Target, heme-degrading monooxygenase HmoB: MFVTMNRIPVNPEYAALFEQNFRERARLVDRMPGFIRNLVLRPQKPDQPYVVMTFWESEQHFKNWVESPEFKQGHARSGTLPREVFTGHSSLETFEVFTDSAALEATTS

Starting antibody Fv, numbered sequentially along each chain: VH: QVQLVQSGAEVKKPGASVKVSCKAFGYTFTDYSIHWVRQAPGQGLEWVGWIILLNGKTNYAQKFQGRVTMTRDTSISTAYMELSRLRSDDTAVYYCARFDYKKPALDIWGQGTMVTVSS VL: DIQMTQSPSSVSASVGDRVTIACRASESVWTYLNWYQQRPGKAPQLLIYAASKLHSGVPSRFSGSGSGTDFTLTINSLQPEDFATYYCQQVHSLTRTFGGGTKLEIK

Predicted starting complex, target first:
């Protein structure tokens, strides 16, 4: 299982505009092959970023998404937000899952 | 005790300036923003603007652009609103209110500061 | 700016009545709509946020509903302390705007 975290620094006064954009955008990624789930995390403090956390069957499935028309369509929509919505550049992190408590229980039967 | 305490009533002449203070107690000041809202006698609520307390960025209603300045001093947990070139229709109670981003809403209000502009 | 229209501007009702107050936005604000109560001579207080969520300490006789452009505040079983003016406010756009207010008077 492959996980991505996109950290998006957002001005908290603009949270409504940002969240509206992502509610519509999130429906593009959930049709992609190898998609497992997507979580958009709201920060608890004004200096923390939003986190778009996406779970994939494999790294290759994620790479296919990034190269897809659906990905480009979602990013074009984000480009219509005023620059003042963002307090800095996004930061993408990627991970392979090394342990999963739900999978541990499934392997013992 | 989460509260906002504002400075006292002011009487000003037309053309003068006024600066209202708003001191926060009982919470982490920079986790929130402060909005300023005014209410002329017998009238409704009118949003003046906001200030993000962490970085000092502001946004003002168009009718106040060029006459209002919102600032803060994080060392004493205090926000300020200064309104210049006062005229009689600026007579109002001026409220500060804490904006909780997670609601989002103005969840704590100051007691209000009466500003009277008369010749 | 997003225009917020409240109706009625005033209403008279008796203790125990159900009262409904409407708020309409000139364009969609999704659920980013708040309700405030202002008792005479007092600062406003938050009642409802995100269109329908009850603020901490607010009695359950208050409820909010709606999304998009049309919103309603309902007070079930009106009490004497509910005599106040009620304001809606949108927090979707950068320039927050209030409705004109609804004054609730007890017969």
């Amino acid at each position: 299982m492959f996980v991505t975290m996109n950290r998006i620094p957002v001005n908290p006064e603009y949270a409504a505009l940002f969240e509206q954009n992502f509610r519509e955008r999130a429906r593009l990624v959930d049709r992609m092959p190898g998609f497992i789930r997507n979580l958009v995390l709201r920060p608890q403090k004004p200096d923390q970023p939003y986190v778009v956390m996406t779970f994939w069957e494999s790294e290759q499935h994620f790479k296919n998404w990034v190269e897809s028309p659906e990905f480009k369509q979602g990013h074009a929509r984000s480009g219509t937000l005023p620059r003042e919505v963002f307090t800095g550049h996004s930061s993408l992190e990627t991970f392979e899952v090394f342990t999963d408590s739900a999978a541990l229980e499934a392997t013992t039967s | 005790q989460v509260q906002l305490v504002q400075s006292g009533a002011e009487v000003k002449k037309p053309g003068a300036s006024v600066k209202v203070s708003c001191k926060a107690f009982g919470y982490t000041f920079t986790d929130y923003s402060i909005h300023w809202v005014r209410q002329a006698p017998g009238q409704g609520l009118e949003w003046v603007g906001w200030i993000i307390l962490l970085n000092g960025k502001t946004n003002y209603a168009q009718k106040f652009q060029g006459r209002v300045t919102m600032t803060r001093d994080t060392s004493i947990s205090t926000a300020y609103m200064e309104l210049s070139r006062l005229r009689s229709d600026d007579t109002a109670v001026y409220y500060c209110a804490r904006f909780d981003y997670k609601k989002p809403a103005l969840d704590i209000w100051g007691q209000g500061t009466m500003v009277t502009v008369s010749s | 700016d997003i225009q917020m229209t409240q109706s009625p501007s005033s209403v008279s009702a008796s203790v125990g009545d159900r009262v409904t107050i409407a708020c309409r936005a000139s364009e969609s604000v999704w659920t980013y709509l708040n309700w405030y109560q202002q008792r005479p001579g007092k600062a406003p207080q938050l009642l409802i946020y995100a269109a329908s969520k009850l603020h901490s300490g607010v009695p359950s006789r208050f409820s909010g509903s709606g999304s998009g452009t049309d919103f309603t505040l309902t007070i079930n079983s009106l009490q004497p302390e509910d005599f106040a003016t009620y304001y809606c406010q949108q927090v979707h756009s950068l320039t927050r705007t209030f409705g004109g207010g609804t004054k609730l008077e007890i017969k």

All structures and changes in binding here are computed predictions, not measurements.

## Mutant 1

Problem: Tell me whether heavy-chain Y101Q affects predicted binding.

Solution: It seems to: predicted binding weakens, and the starting design remains the parent. Heavy-chain Tyr101, in CDR-H3, rests against target Pro12, Glu13 and Pro46. The mutant cannot be placed reliably on the target, so its contacts are unknown, but flexible, polar glutamine is probably a poor substitute for a ring lying against prolines.

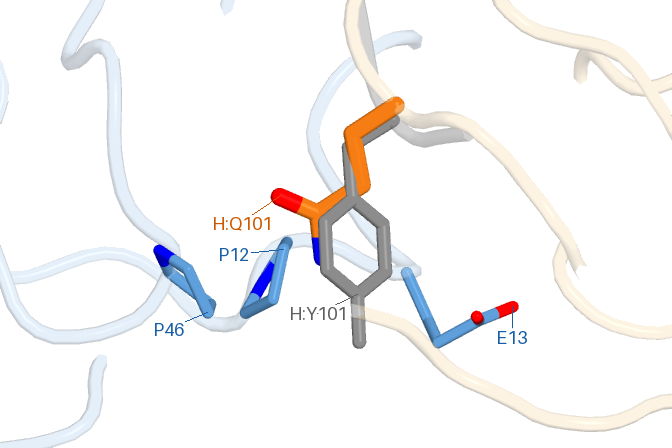
Heavy-chain Y101Q overlaid on the parent's pose, with the old side chain gray, the new one orange, and target Pro12, Glu13 and Pro46 blue. Only one of the repeated predictions is pictured each time, with dashes for its possible hydrogen bonds; some don't hold up in repeat predictions, and the text doesn't count them.

## Mutant 2

Problem: With heavy-chain S33K, would the modelled antibody hold the target more firmly?

Solution: No, it is predicted to hold less firmly, and the parent stays. Heavy-chain Ser33, in CDR-H1, hydrogen-bonds to target Glu13. Lysine would complement that charge but may be too long for the space. With no dependable structure for the mutant, this remains an inference.

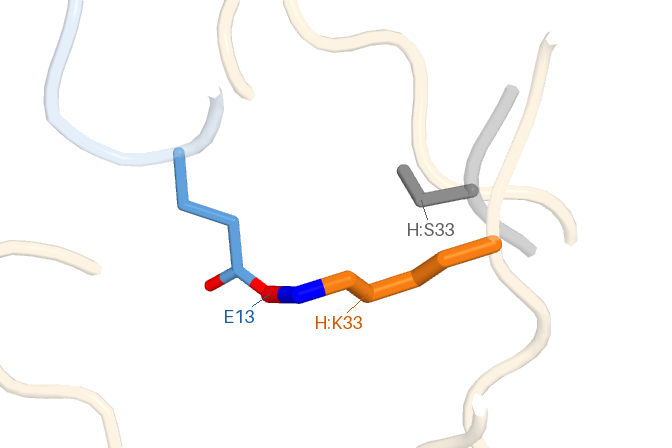
Heavy-chain S33K beside target Glu13.

## Mutant 3

Problem: Is light-chain H92I expected to keep, gain or lose binding?

Solution: It is expected to gain binding, and becomes the parent. In CDR-L3, histidine's hydrogen bond to target Gln20 gives way to isoleucine packing against target Ala16 and Leu17. This nonpolar patch of helix appears to suit a hydrophobic partner. The gain comes despite losses elsewhere: heavy-chain Trp50 and light-chain Tyr32 stop hydrogen-bonding to target Glu13 and Glu19 respectively, and light-chain Trp30 leaves target Arg23.

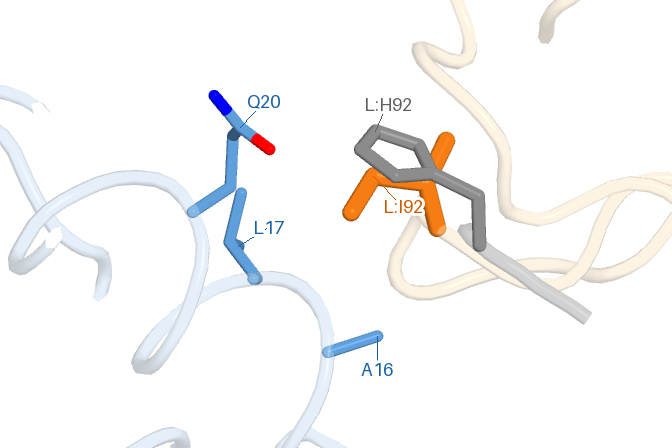
Light-chain H92I with target Ala16, Leu17 and Gln20.

## Mutant 4

Problem: What is the computed verdict on light-chain Y32F?

Solution: Favorable: stronger predicted binding, so the substitution is carried forward. In the current parent, this CDR-L1 tyrosine lies against target Ala16 and Gln20 and hydrogen-bonds to target Arg23. Phenylalanine keeps the packing and gives up the bond. Perhaps the hydroxyl does not repay the cost of shedding its water, though the contacts alone do not explain the gain.

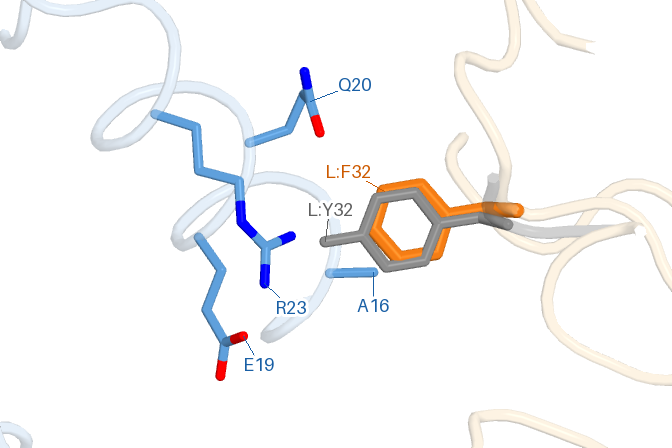
Light-chain Y32F with target Ala16, Glu19, Gln20 and Arg23.

## Mutant 5

Problem: Do heavy-chain L54S and K102Y, together with light-chain W30R, leave predicted affinity unchanged?

Solution: No, predicted affinity rises greatly, and this mutant becomes the parent. In CDR-H2, heavy-chain Leu54 packs against target Pro46 and Asp47, which serine only grazes. In CDR-H3, heavy-chain Lys102 hydrogen-bonds to target Gln44, whereas tyrosine spreads its ring against target Ala15, Glu19 and Arg42. In CDR-L1, light-chain Trp30 leans on target Gln20 and Glu24, whereas arginine touches target Leu17 and forms a salt bridge with Glu24.

Elsewhere, light-chain Phe32 reaches target Leu17 and light-chain Leu94 reaches target Glu13. Heavy-chain His35 stops packing against Glu13, and heavy-chain Trp50 and Asn59 lose contact with target Tyr14. The new aromatic packing and charge pairing are plausible causes, but no substitution can be credited alone.

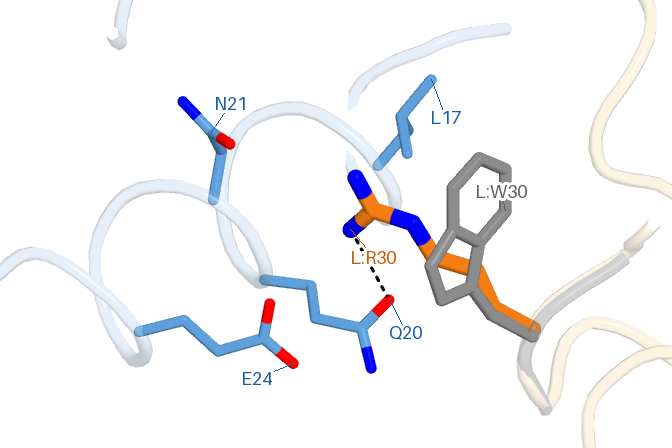
Light-chain W30R, with the earlier antibody overlaid on the new pose, near target Leu17, Gln20, Asn21 and Glu24.

## Mutant 6

Problem: Tell me whether heavy-chain Y101L alters modelled binding.

Solution: It appears to: modelled binding weakens, so tyrosine stays. Leucine preserves the packing against target Pro12 and Pro46 but misses target Glu13, and the salt bridge from light-chain Arg30 to target Glu24 also disappears. Hydrophobicity alone seems insufficient here, and the reach of a flat ring may matter.

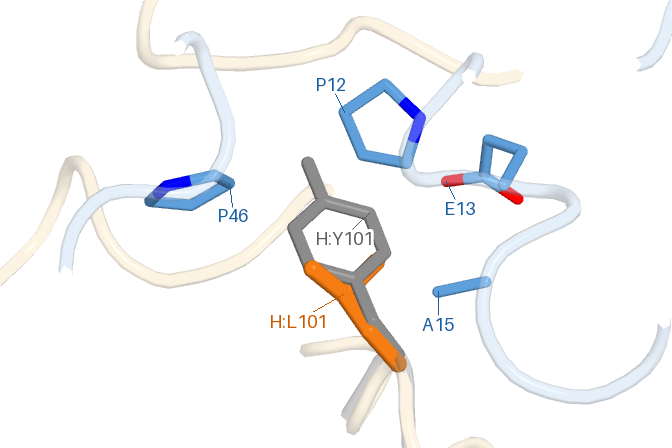
Heavy-chain Y101L among target Pro12, Glu13, Ala15 and Pro46.

## Mutant 7

Problem: Would light-chain L94M give the modelled antibody a firmer hold?

Solution: No, the predicted hold is about as firm as before, and the parent stands. Light-chain Leu94, in CDR-L3, contacts target Glu13 and Tyr14. Methionine keeps Tyr14, adds a backbone hydrogen bond to it, and trades Glu13 for target Glu84. Heavy-chain His35 also regains its packing against Glu13. These exchanges apparently balance out.

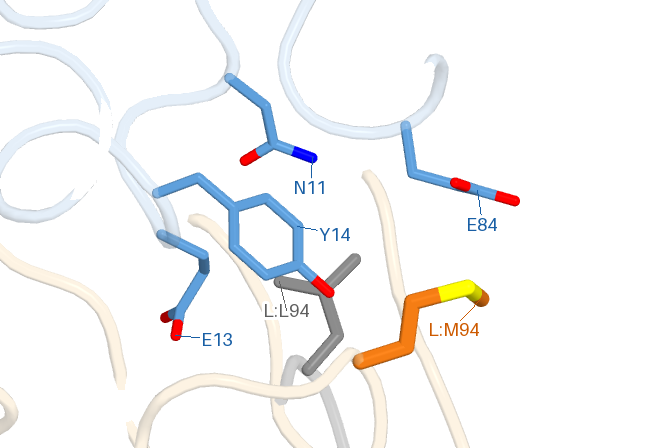
Light-chain L94M with target Asn11, Glu13, Tyr14 and Glu84.

## Mutant 8

Problem: Should we expect light-chain L94V to keep, gain or lose binding?

Solution: It is expected to keep binding, and the parent is unchanged. The shorter valine lets go of target Glu13 and Tyr14 and touches target Glu84. Meanwhile, heavy-chain His35 packs against Glu13, and heavy-chain Ser54 gains a hydrogen bond to target Asp47. Light-chain position 94 seems to accept nonpolar side chains of differing length.

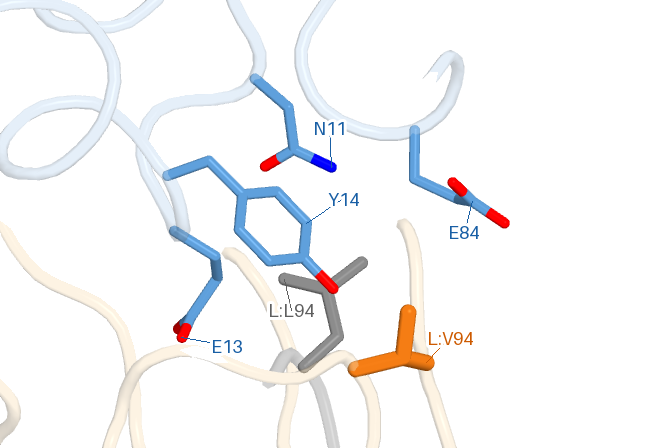
Light-chain L94V with target Asn11, Glu13, Tyr14 and Glu84.

## Mutant 9

Problem: What is the predicted verdict on heavy-chain F99K?

Solution: Strongly unfavorable: much weaker predicted binding, so phenylalanine stays. This CDR-H3 ring sits against target Glu13. Lysine keeps that contact and adds a salt bridge, while heavy-chain Tyr102 gains a hydrogen bond to the backbone of target Pro43. However, Glu13 loses its packing with heavy-chain Tyr101 and its backbone hydrogen bond with light-chain Arg96. Since Arg96 already pairs with this glutamate, burying another positive charge may cost more than the new bridge returns.

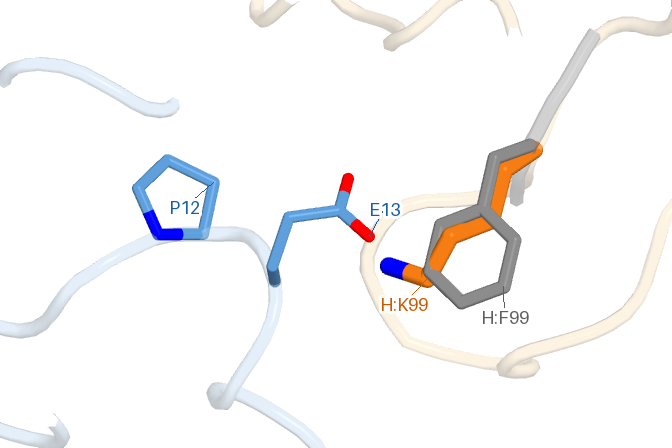
Heavy-chain F99K beside target Pro12 and Glu13.

## Mutant 10

Problem: Does heavy-chain I52K leave computed affinity intact?

Solution: No, computed affinity drops sharply, and the parent is retained. Heavy-chain Ile52, in CDR-H2, covers target Pro12 and Glu13. Lysine still touches Pro12 and hydrogen-bonds to target Asn11, but leaves Glu13. The salt bridge between light-chain Arg30 and target Glu24 is lost too. A compact nonpolar side chain probably fits this loop better than a long, charged one.

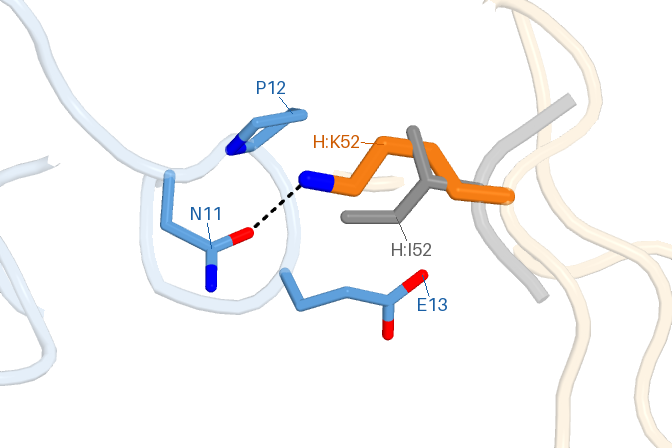
Heavy-chain I52K near target Asn11, Pro12 and Glu13.

## Mutant 11

Problem: Tell me whether light-chain T31S affects predicted binding.

Solution: It does not appear to: predicted binding is similar, and threonine stays. Neither side chain makes a lasting contact with the target from this CDR-L1 position, which may be why removing a methyl group matters little.

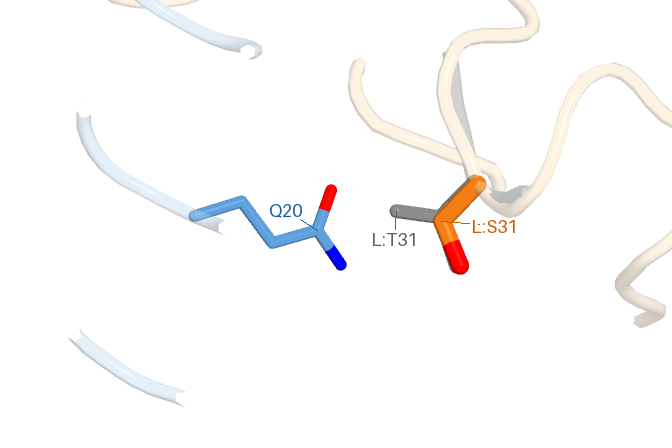
Light-chain T31S shown with target Gln20.

## Mutant 12

Problem: If the parent carried heavy-chain Y101F, would it be expected to hold on more firmly?

Solution: No, it is expected to hold about as firmly, so tyrosine is kept. Phenylalanine reproduces the packing against target Pro12, Glu13 and Pro46. Set beside the glutamine and leucine mutants, this suggests that the aromatic ring matters and the hydroxyl is dispensable.

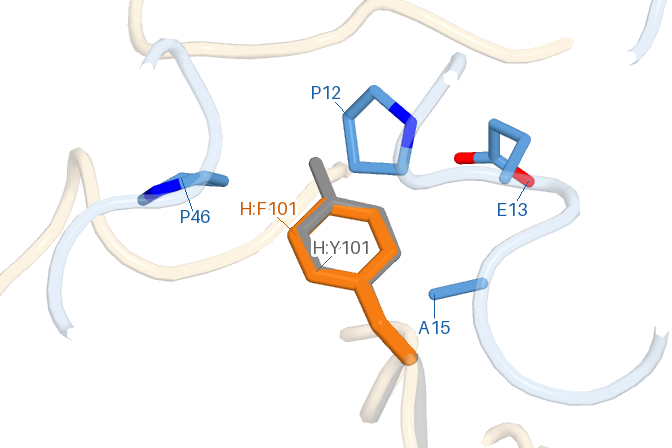
Heavy-chain Y101F among target Pro12, Glu13, Ala15 and Pro46.

## Mutant 13

Problem: Is heavy-chain S33G predicted to keep, gain or lose binding?

Solution: It is predicted to keep binding, and the parent stands. Glycine loses serine's hydrogen bond and only brushes target Glu13, while heavy-chain His35 gains packing there. Because glycine is tolerated and lysine is not, small size may count for more than the bond.

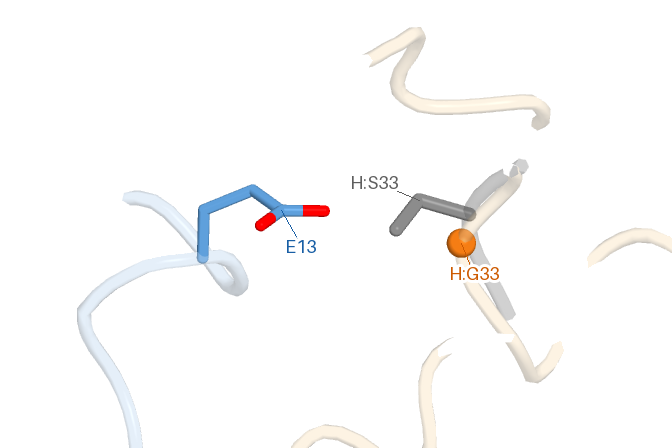
Heavy-chain S33G beside target Glu13.

## Mutant 14

Problem: What is the computed verdict on heavy-chain S33N and S54G combined with light-chain L94I?

Solution: Strongly unfavorable: far weaker computed binding, and none is carried forward. Heavy-chain Asn33 keeps the hydrogen bond to target Glu13 and also packs against it. Heavy-chain Gly54 loses serine's faint contact with target Pro46 and Asp47. Light-chain Ile94 trades Glu13 for target Glu84, while keeping target Tyr14 and adding a backbone hydrogen bond to it.

Target Glu13 also gains packing from heavy-chain His35 but loses it from heavy-chain Ile52 and Tyr101. The larger asparagine might crowd this site, but the substitutions' effects cannot be separated.

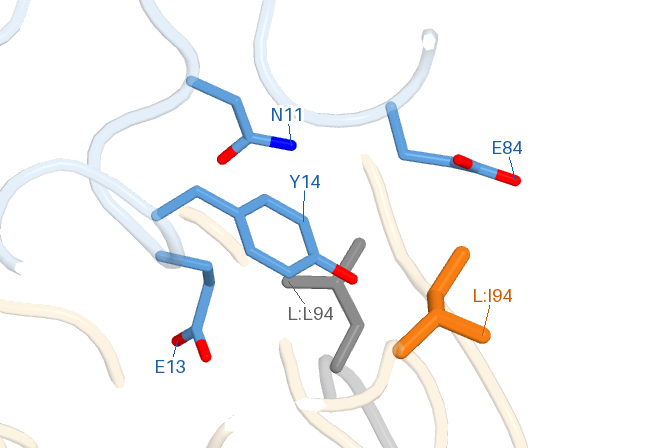
Light-chain L94I with target Asn11, Glu13, Tyr14 and Glu84.

## Mutant 15

Problem: Does heavy-chain Y101L, with light-chain T31N and R96Y, leave predicted affinity intact?

Solution: No, predicted affinity drops, and the parent stays. Heavy-chain Leu101 again keeps target Pro12 and Pro46 but misses target Glu13. Light-chain Asn31 gains a hydrogen bond to target Gln20. In CDR-L3, light-chain Tyr96 hydrogen-bonds to the backbone and side chain of Glu13 but cannot replace arginine's salt bridge. Light-chain Leu94 also shifts from Glu13 to target Glu84. Y101L is unfavorable by itself, so the cost of losing the bridge remains uncertain.

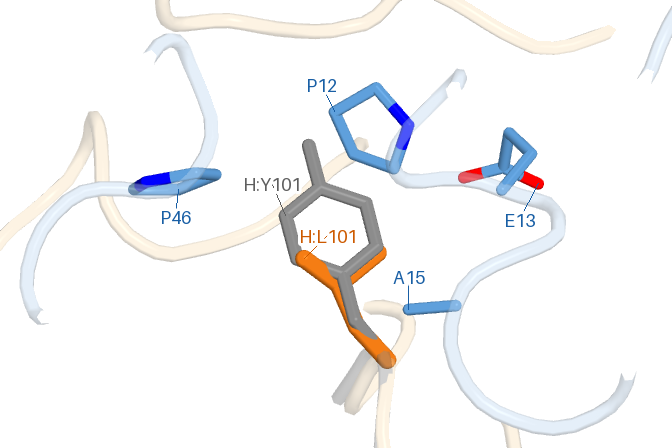
Heavy-chain Y101L in the combined mutant, with target Pro12, Glu13, Ala15 and Pro46.

## What the predictions favor

The best design is mutant 5, predicted to bind far better than the start. It carries heavy-chain L54S and K102Y and light-chain W30R, Y32F and H92I, and its interface is modelled with confidence.

Final sequence: VH: QVQLVQSGAEVKKPGASVKVSCKAFGYTFTDYSIHWVRQAPGQGLEWVGWIILSNGKTNYAQKFQGRVTMTRDTSISTAYMELSRLRSDDTAVYYCARFDYYKPALDIWGQGTMVTVSS VL: DIQMTQSPSSVSASVGDRVTIACRASESVRTFLNWYQQRPGKAPQLLIYAASKLHSGVPSRFSGSGSGTDFTLTINSLQPEDFATYYCQQVISLTRTFGGGTKLEIK

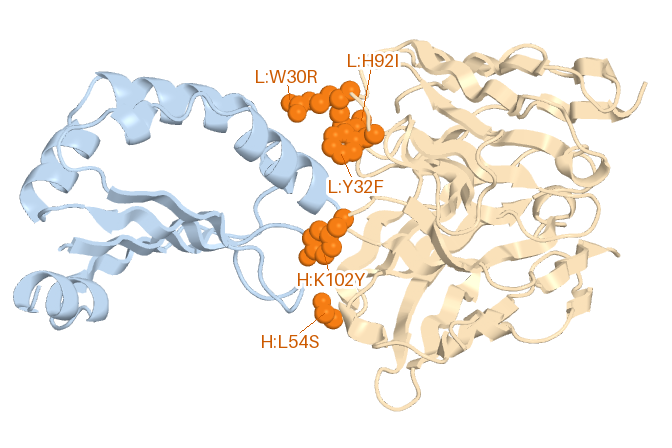
The whole final complex, with the target pale blue, the antibody pale orange and side chains that differ from the start as orange spheres.

The predictions favor a binder that surrounds target Glu13. Light-chain Arg96 supplies the opposite charge, heavy-chain Ser33 and His35 supply hydrogen bonds, and heavy-chain Trp50, Ile52, Phe99 and Tyr101 form the walls. On the heavy chain, the preference appears to be for an aromatic ring at 101, nonpolar side chains at 52 and 99, and a small residue at 33.

On the neighboring helix, target Ala16 and Leu17 favor hydrophobic partners, with light-chain Phe32 and Ile92 each supported by a single substitution. Light-chain Arg30, paired with target Glu24, and heavy-chain Tyr102, against target Ala15, Glu19 and Arg42, are supported only as a set with heavy-chain Ser54. Light-chain position 94 tolerates methionine or valine, and light-chain position 31 tolerates serine.

The predictions argue against removing the ring at heavy-chain position 101 and against lysine at heavy-chain positions 33, 52 or 99. Around target Glu13, they favor preserving the close packing over adding positive charge.